# An antibody against the arginine-rich face of a yippee-like protein

The starting design is an antibody Fv that rests on a largely loop-built face of a yippee-like protein from Bovidae, using all three heavy-chain and all three light-chain binding loops. Every structure and binding outcome here comes from a model's prediction, with no assay behind it.

The target sequence: VFRASAIKMGRIFLDHIGGTRLFSCANCDTILTNRSELISTRFTGATGRAFLFNKVVNLQYSEVQDRVMLTGRHMVRDVSCKNCNSKLGWIYEFATEDSQRYKEGRVILERALVRESEGFEEHVPSDNS

The starting Fv: VH: QVQLQESGPGLVKPSETLSLTCTVSGSSLSTDDYHWVRQPPGKGLEGLGVIDSEGQAYYNSALMSRVTISKDNSKSQVSLKMSSLTAADTAVYYCARDGDNYAMDVWGQGTTVTVSS VL: DIQMTQSPSSLSASLGDRVTISCSASQGINKDLNWYQQKPDGTVKLLIYYASKLQSGVPSRFSGSGSGTDYTLTISSLQPEDIATYYCQQDYGETVTFGGGTKLEIK

A model of the two together, with the target as the first chain:
């Protein structure tokens, strides 16, 4: 089934994830994940520092690729923003070393490619009655 | 509020192994990264390595053959071991938390280690 | 490892002066750069993170700027409590590295 890309952007369903510390696409501000999903900040990508997350929404995925890293061979997919197609990082599909399997199913977002903000919440008045 | 406290021997002999402990309060070891940083007398800060929330450690390339960083989540402790000590390893050793701002925003007071030869 | 070159190595300035400290990386670090203050008693605190973001509780006279390989810490009006050594630090690579430090004294 064929759909025009411009019209697809107008029909794209975006998921909510909630939370108070949000990460969004640096290009279009589509919400991707929140701070409670952050597992590690010690990764590196093409743009520098990268963050490993347990759950990220509003992504589209490339074909599976082999990637040889210092920690061994991995199978990954590049991930990009579902709304604007900007590259954001990758997802680990498989790790050959047992010590690295904790990454499987988890997503890297590159720090430079996302924007962090406070999530929306109503102010609770500080009532000093 | 997060607090870090380094502890360990103040005096160590050359060729021995240094063992330092950083005790963390007010934060979980499973959510933040922890650095070890040292400062020789009269010199600048030198990063030794970092351990991430999943327990993977990353080391300064010049020192990686001699340095091990580990953690014990149940004791809220991050450990540094450094083998084959020489006088050049005399320094103040700090631990630091890499938290919400992705920078070392909480530092311990530091512990002085002298390697006497 | 990424080398960080800091200049000047020491600096003497008068109260109220505008002070700038430079930090240069051996490769582009895409704003993954932090600034720290070390007081004479050895206490270290974060001033600026991600090149230009002010840490909570740090006076607004401190600011950071830069991109690529070149970064600057600025103190807009020097105060007595600013006597310290200042360090830049990159977090672009897997391991962090620091600049050599800038010792700031007040005339």
């Amino acid at each position: 089934v064929f759909r025009a890309s411009a019209i697809k952007m107008g029909r794209i369903f975006l998921d909510h994830i909630g939370g108070t510390r949000l990460f969004s696409c640096a290009n279009c501000d589509t919400i991707l994940t929140n701070r409670s999903e952050l597992i590690s900040t010690r990764f590196t990508g093409a743009t520098g520092r990268a963050f490993l997350f347990n759950k990220v929404v509003n992504l589209q995925y490339s074909e599976v690729q082999d990637r040889v890293m210092l920690t061994g061979r991995h199978m990954v997919r590049d991930v990009s923003c579902k709304n604007c197609n900007s590259k954001l990082g990758w997802i680990y599909e498989f790790a050959t070393e047992d010590s690295q399997r904790y990454k499987e199913g988890r997503v890297i977002l590159e720090r430079a490619l996302v924007r962090e903000s406070e999530g929306f919440e109503e102010h609770v008045p500080s009532d000093n009655s | 509020q997060v607090q870090l406290q380094e502890s360990g021997p103040g005096l160590v002999k050359p060729s021995e192994t240094l063992s330092l402990t950083c005790t963390v309060s007010g934060s979980s070891l499973s959510t933040d990264d922890y650095h070890w940083v040292r400062q020789p007398p009269g010199k600048g800060l030198e990063g030794l390595g970092v351990i991430d929330s999943e327990g993977q450690a990353y080391y300064n390339s010049a020192l990686m053959s001699r340095v091990t960083i580990s953690k014990d989540n149940s004791k809220s402790q991050v450990s540094l071991k450094m083998s084959s000590l020489t006088a050049a390893d005399t320094a103040v050793y700090y631990c630091a938390r890499d938290g919400d701002n992705y920078a070392m925003d909480v530092w311990g007071q530091g512990t002085t280690v002298t390697v006497s030869s | 490892d990424i080398q960080m070159t800091q200049s000047p190595s020491s600096l003497s300035a008068s109260l109220g002066d505008r002070v700038t400290i430079s930090c240069s990386a051996s490769q582009g670090i895409n704003k993954d750069l932090n600034w720290y203050q070390q007081k004479p008693d050895g206490t270290v605190k974060l001033l600026i993170y991600y090149a230009s973001k002010l840490q909570s509780g740090v006076p607004s006279r401190f600011s950071g700027s830069g991109s690529g390989t070149d970064y600057t810490l600025t103190i807009s009006s020097l105060q007595p409590e600013d006597i310290a050594t200042y360090y830049c630090q990159q977090d672009y690579g897997e391991t962090v590295t620091f600049g050599g430090g800038t010792k700031l004294e007040i005339k």

Residues are numbered sequentially along each chain, not by an antibody scheme. The target's R42 is the hub, forming salt bridges with heavy-chain D33 and D98 and light-chain D91. Other antibody aspartates pair with the target's R21, R35, R49 and R111. Heavy-chain Y102 lies against target L38, T41, F51, R111 and E116, while CDR-H2 follows the target loop through I39 and S40.

Each trial mutates the best design so far, called the parent, and is compared with it.

## Heavy-chain position 58 and the light-chain loops

What happens when heavy-chain Y58F is combined with light-chain K31N? The pair is predicted to be helpful, and it becomes the parent. In CDR-H2, phenylalanine rests against target R42 just as tyrosine did, while position 31 in CDR-L1 makes no lasting target contact before or after. Removing a positive charge near an arginine-rich surface may help, but the contacts neither explain the gain nor assign it to one mutation.

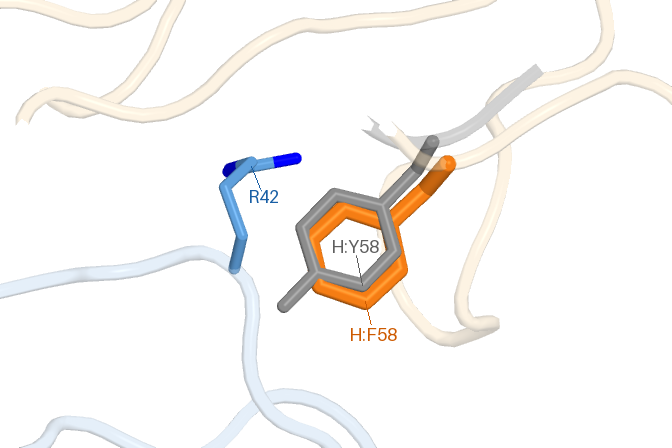
Heavy-chain Y58F beside target R42, with the old side chain in gray, the new one in orange and target residues in blue. Only one of the repeated predictions is pictured each time, with dashes for its possible hydrogen bonds; only those that persist from model to model count as bonds in the text.

How does light-chain D91T fare in CDR-L3? It is predicted to be harmless but no improvement, so the parent stays. The aspartate's salt bridges to target R42 and R49 disappear. Threonine keeps the hydrogen bond from its backbone to R49 and also reaches that residue with its hydroxyl. Heavy-chain H35 picks up a hydrogen bond to R42, so new polar contacts may be making up for the lost charge.

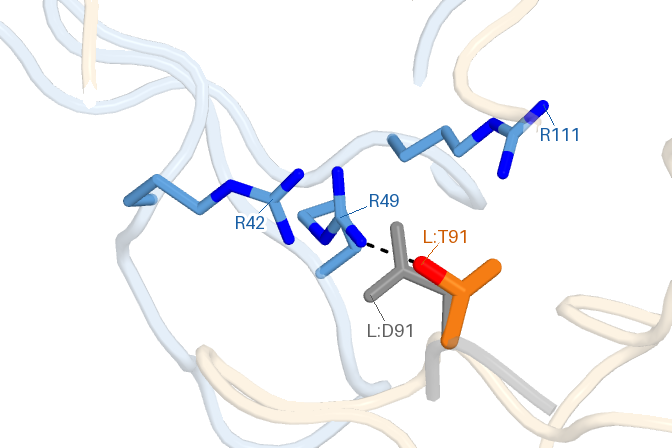
Light-chain D91T with target R42, R49 and R111.

What about light-chain D32Y together with G93F? The prediction shows a large loss, and the model no longer places the antibody with confidence. In the parent, D32 forms a salt bridge with target R111, and the backbone of G93 hydrogen-bonds to target R49. Aromatic rings remove that charge and could crowd the glycine's space, though either mutation might be responsible.

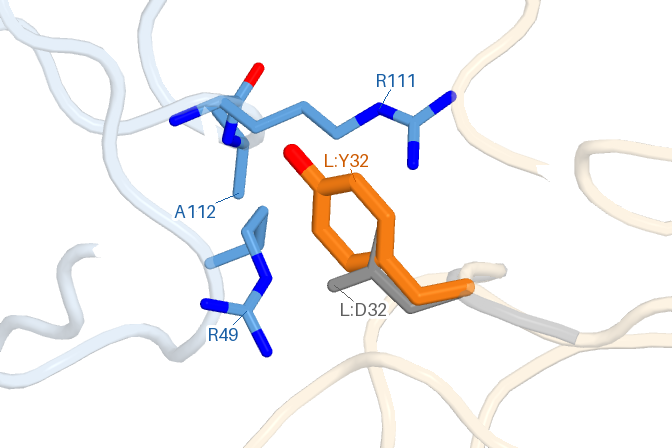
Light-chain D32Y overlaid on the parent's pose, with target R49, R111 and A112.

What follows from light-chain Y50F and D91R? This variant is far less likely to bind, by the model, and has no reliable binding position. The parent's Y50, in CDR-L2, lies against target R111, and phenylalanine would keep its ring. D91R puts a long, positive side chain where an acid paired with target R42 and R49. Repulsion is a plausible cause, but this trial does not separate the mutations.

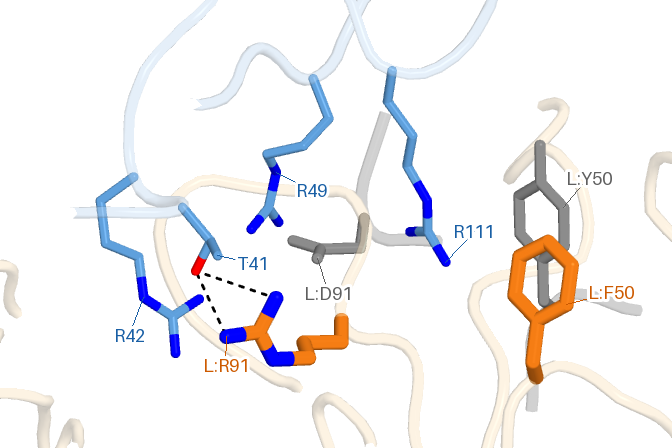
Light-chain D91R and Y50F with target T41, R42, R49 and R111.

How does the interface respond to heavy-chain F58E? The mutation is a predicted gain and is carried forward. Glutamate still lies along target R42, as the ring did, and adds salt bridges to R42 and R49. Heavy-chain Q56 also settles against the target's Y102. The likely benefit is a side chain long enough to touch the arginine while complementing its charge.

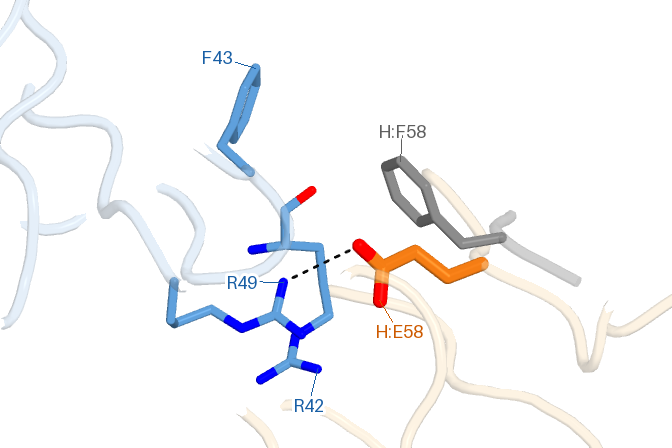
Heavy-chain F58E with target R42, F43 and R49.

What does light-chain G93P do to CDR-L3? It is predicted to destabilize the complex and is dropped. Proline touches target F43, but the glycine's backbone hydrogen bond to target R49 is gone. Heavy-chain E58 also stops packing against R42, and heavy-chain D100 loses its backbone bond to target R21. Proline restricts the backbone and lacks an amide hydrogen, so it may not allow the shape this loop needs.

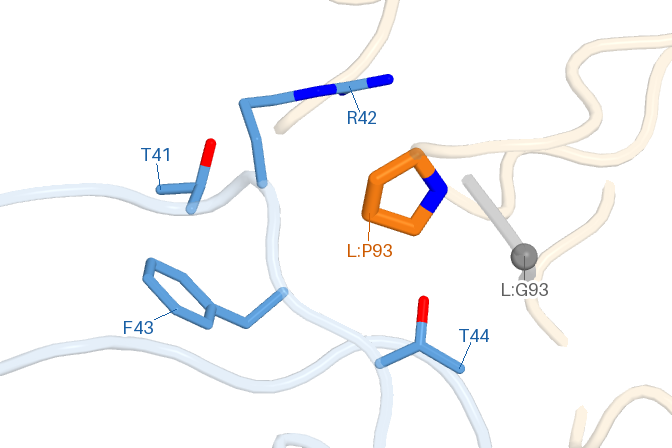
Light-chain G93P with target T41, R42, F43 and T44, the parent laid onto the new pose.

## The heavy-chain loops around target T41

Where do heavy-chain D33E and E58F lead? Together they come out ahead in the prediction and form the new parent. In CDR-H1, E33 retains the aspartate's salt bridge to target R42 and hydrogen bond to T41. With an extra methylene, it also packs against T41 and bonds to its backbone. Nearby, heavy-chain E54 gains a salt bridge to target R106.

Position 58 gives up its salt bridges and returns to ring packing on R42. This design differs from the earlier F58 parent only by D33E, yet it beats the variant that displaced that parent, which points to the longer acid as the source of the gain.

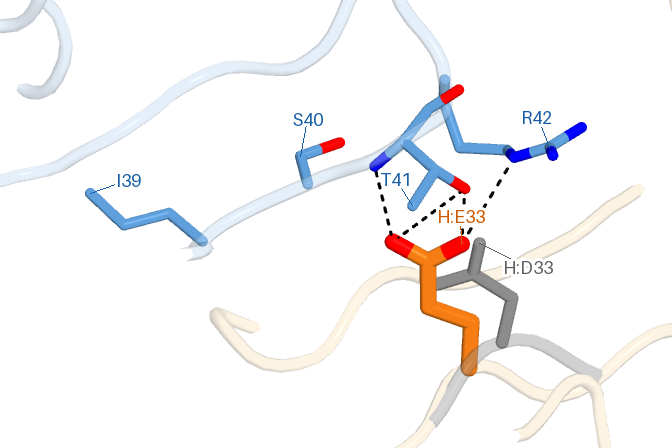
Heavy-chain D33E with target I39, S40, T41 and R42.

What comes of heavy-chain G99I and Y102L in CDR-H3? The result is a large predicted loss. Where glycine only grazed target R35, isoleucine presses against R35, L38 and T41. Leucine at 102 keeps the contacts with target F51, R111 and E116, but loses the tyrosine's reach to L38 and T41 and its hydrogen bond to E116. Heavy-chain D100 also loses its salt bridge to R35. The added packing apparently cannot pay for these losses, though the cost cannot be divided between the mutations.

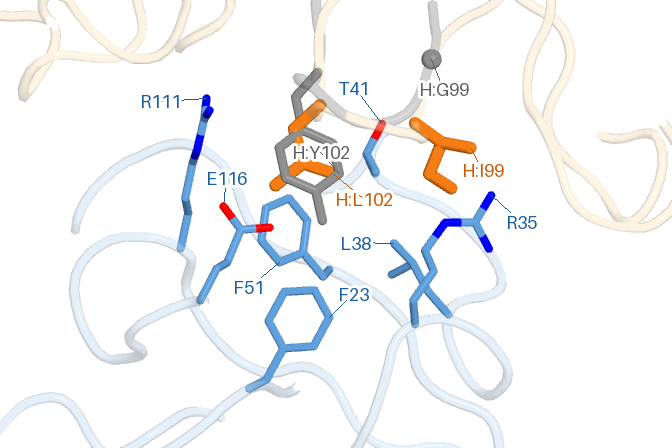
Heavy-chain Y102L and G99I with target F23, R35, L38, T41, F51, R111 and E116.

How do heavy-chain F58L and light-chain N30D perform? They are predicted to be harmful, and neither is kept. Leucine still lies against target R42. In CDR-L1, however, N30 had a hydrogen bond to the backbone of target T47, which D30 scarcely touches. Asparagine can donate a hydrogen bond and aspartate normally cannot, which may matter here. Contacts also shift across the heavy chain, so the leucine may contribute too.

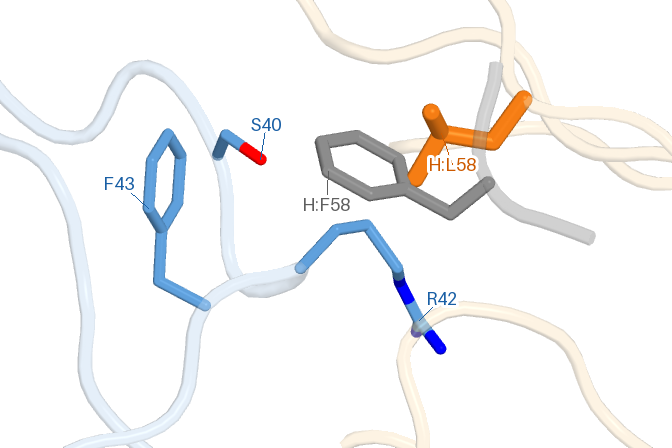
Heavy-chain F58L with target S40, R42 and F43.

What if two heavy-chain acids trade lengths, through E33D and D52E? The variant falls far behind in the prediction. D33 keeps the R42 salt bridge and a hydrogen bond to T41, but no longer packs on T41 or reaches its backbone. E52 still hydrogen-bonds to target S40, while its packing moves from S40 to R42. Its neighbors let go as well: heavy-chain S53 from the backbone of target I39, and E54 from target R106. Net charge is unchanged, suggesting that the reach of one or both acids matters.

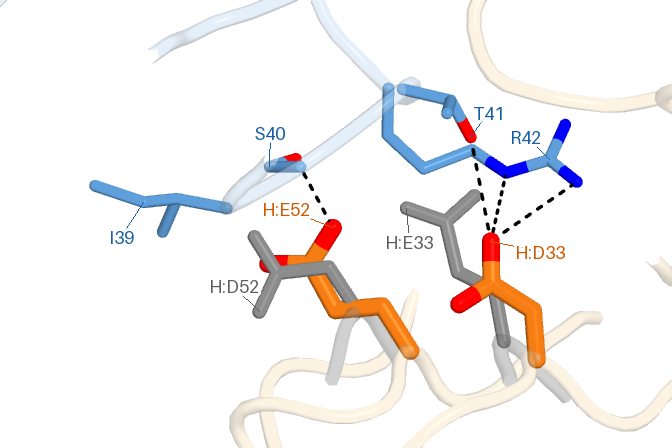
Heavy-chain E33D and D52E with target I39, S40, T41 and R42.

## Contacts with target R49, R106 and R111

What is the effect of heavy-chain E54Q with light-chain D91N? The model makes this pair less likely to bind. Q54 stays against target I39 but loses the salt bridge to R106. N91 holds target R42 and R49 through hydrogen bonds in place of salt bridges. Amides preserve the acids' shape without their charge, which may weaken the attraction overall. Since threonine was tolerated at 91, the loss cannot simply be blamed on neutralizing that position.

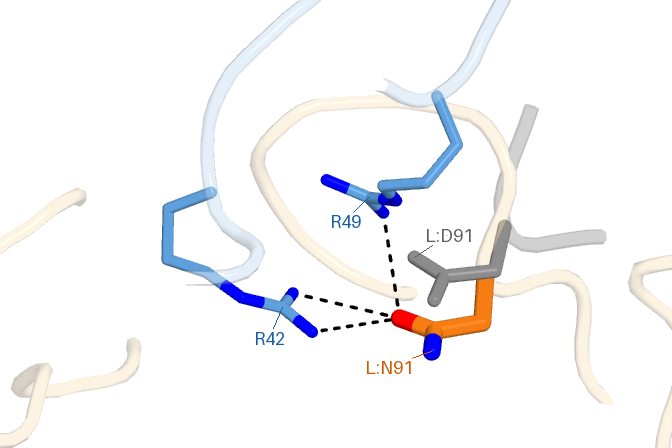
Light-chain D91N with target R42 and R49.

How do light-chain Y50E and D91I work out? They come out behind in the prediction. E50 swaps ring packing on target R111 for a salt bridge. I91 lies against target R49 and bonds to R42 through its backbone, but the aspartate's salt bridges are gone, as is the one between heavy-chain D98 and R42. The new charge pair at R111 seems insufficient to offset the disruption around R42.

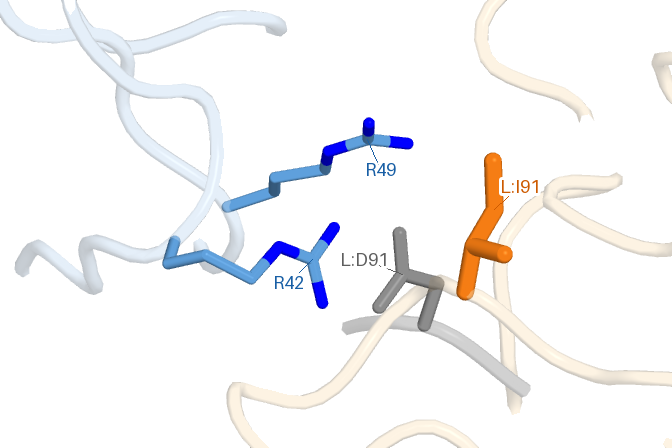
Light-chain D91I with target R42 and R49.

And light-chain Y50F on its own? It is predicted to be neutral, leaving the parent in place. Phenylalanine rests on target R111 as tyrosine did, so the hydroxyl looks dispensable, although light-chain N30 loses its bond to target T47. This makes D91R the likelier cause of the large loss when it accompanied Y50F on an earlier parent.

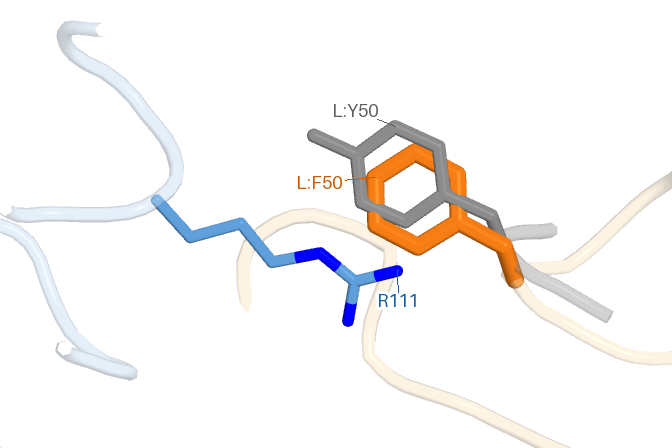
Light-chain Y50F beside target R111.

What does light-chain D91I do alone? It is a predicted loss and is set aside. The backbone hydrogen bond to target R49 survives, but the salt bridges to R42 and R49 do not, and neighboring light-chain Y92 loses its backbone bond to R49. Threonine also lacked a charge and was tolerated on an earlier parent, so the trouble may be isoleucine's greater bulk and inability to hydrogen-bond through its side chain.

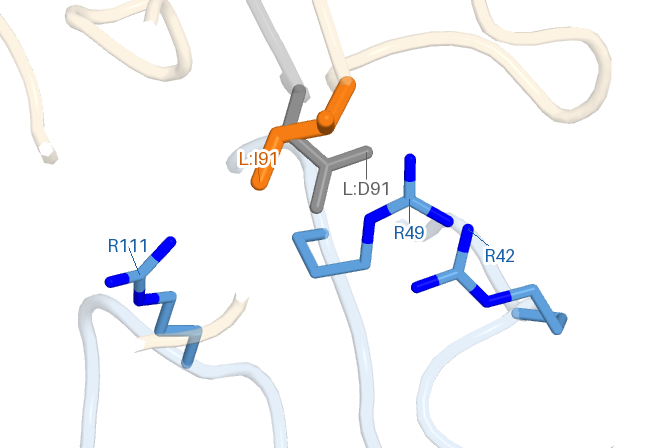
Light-chain D91I with target R42, R49 and R111.

## The target loop from I39 to T47

What happens with heavy-chain E33K and light-chain N30G? The pair is predicted to be very harmful, and the model finds no dependable arrangement for the complex. Lysine brings positive charge to the spot where E33 engaged target T41 and R42, while glycine removes the side chain that reached target T47. Repulsion from R42 is a reasonable inference, though neither mutation is tested alone.

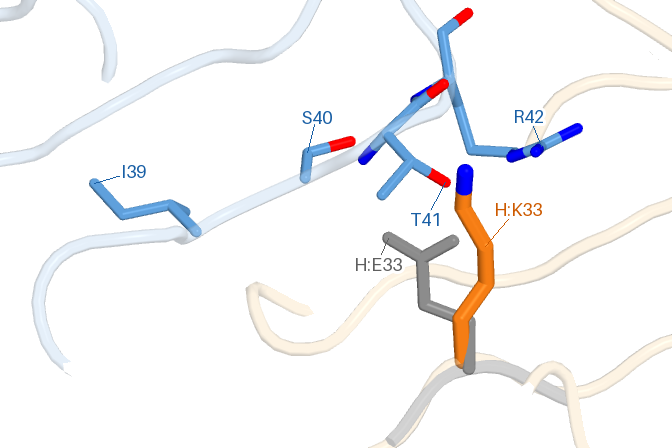
Heavy-chain E33K overlaid on the parent's pose, with target I39, S40, T41 and R42.

How does heavy-chain S53G fare in CDR-H2? The prediction is essentially unchanged, and the parent keeps its serine. The hydrogen bond to the backbone of target I39 disappears, with glycine only brushing that residue, while heavy-chain E54 gains contact with the target's Y102. The serine's bond appears to be expendable, or readily compensated.

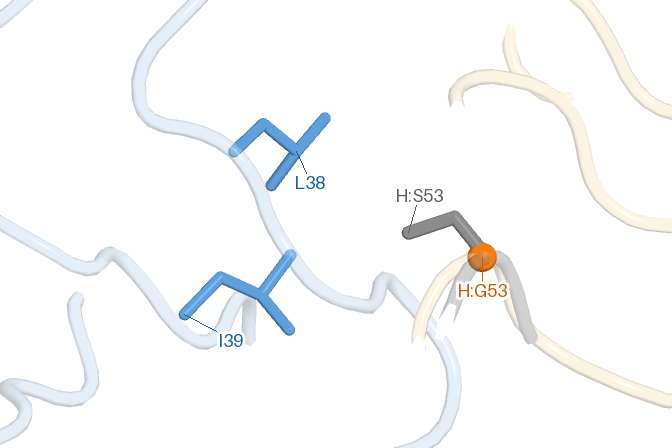
Heavy-chain S53G with target L38 and I39.

## The whole complex

The best design overall carries heavy-chain D33E and Y58F and light-chain K31N. It comes out far ahead of the starting Fv in the prediction, although the model is only moderately confident of its interface.

Its sequence: VH: QVQLQESGPGLVKPSETLSLTCTVSGSSLSTDEYHWVRQPPGKGLEGLGVIDSEGQAFYNSALMSRVTISKDNSKSQVSLKMSSLTAADTAVYYCARDGDNYAMDVWGQGTTVTVSS VL: DIQMTQSPSSLSASLGDRVTISCSASQGINNDLNWYQQKPDGTVKLLIYYASKLQSGVPSRFSGSGSGTDYTLTISSLQPEDIATYYCQQDYGETVTFGGGTKLEIK

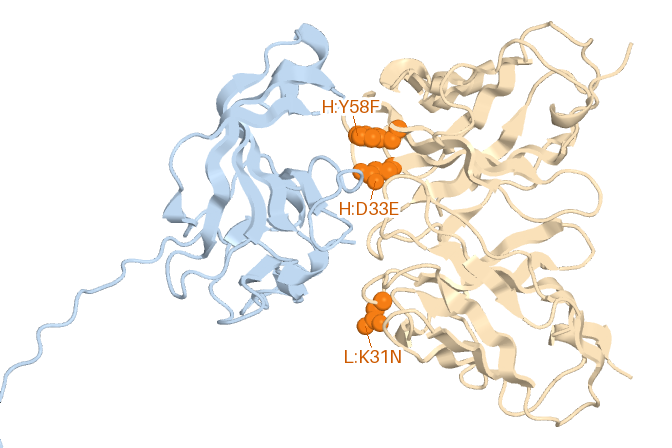
The final complex, with the target in pale blue, the antibody in pale orange and side chains that differ from the start as orange spheres.

## What this target wants

The predictions favor well-placed acids around the target's arginines, above all R42. Heavy-chain 33 does best as glutamate, which reaches both T41 and R42. Light-chain 91 suits aspartate and tolerates the small, polar threonine. Heavy-chain 58 can meet R42 with phenylalanine or glutamate, while light-chain 50 can rest either tyrosine or phenylalanine on R111.

The best design also keeps heavy-chain D52 at target S40, E54 at R106, D98 at R42 and D100 at R21 and R35. Heavy-chain Y102 spans the patch from L38 to E116, and light-chain N30 and D32 meet T47 and R111. None of these is mutated alone, so their individual worth is less certain.

The predictions argue against proline at light-chain 93 and isoleucine at light-chain 91. On the evidence of paired mutations, they also discourage positive charges facing R42 and bulky replacements for the glycines at heavy-chain 99 and light-chain 93.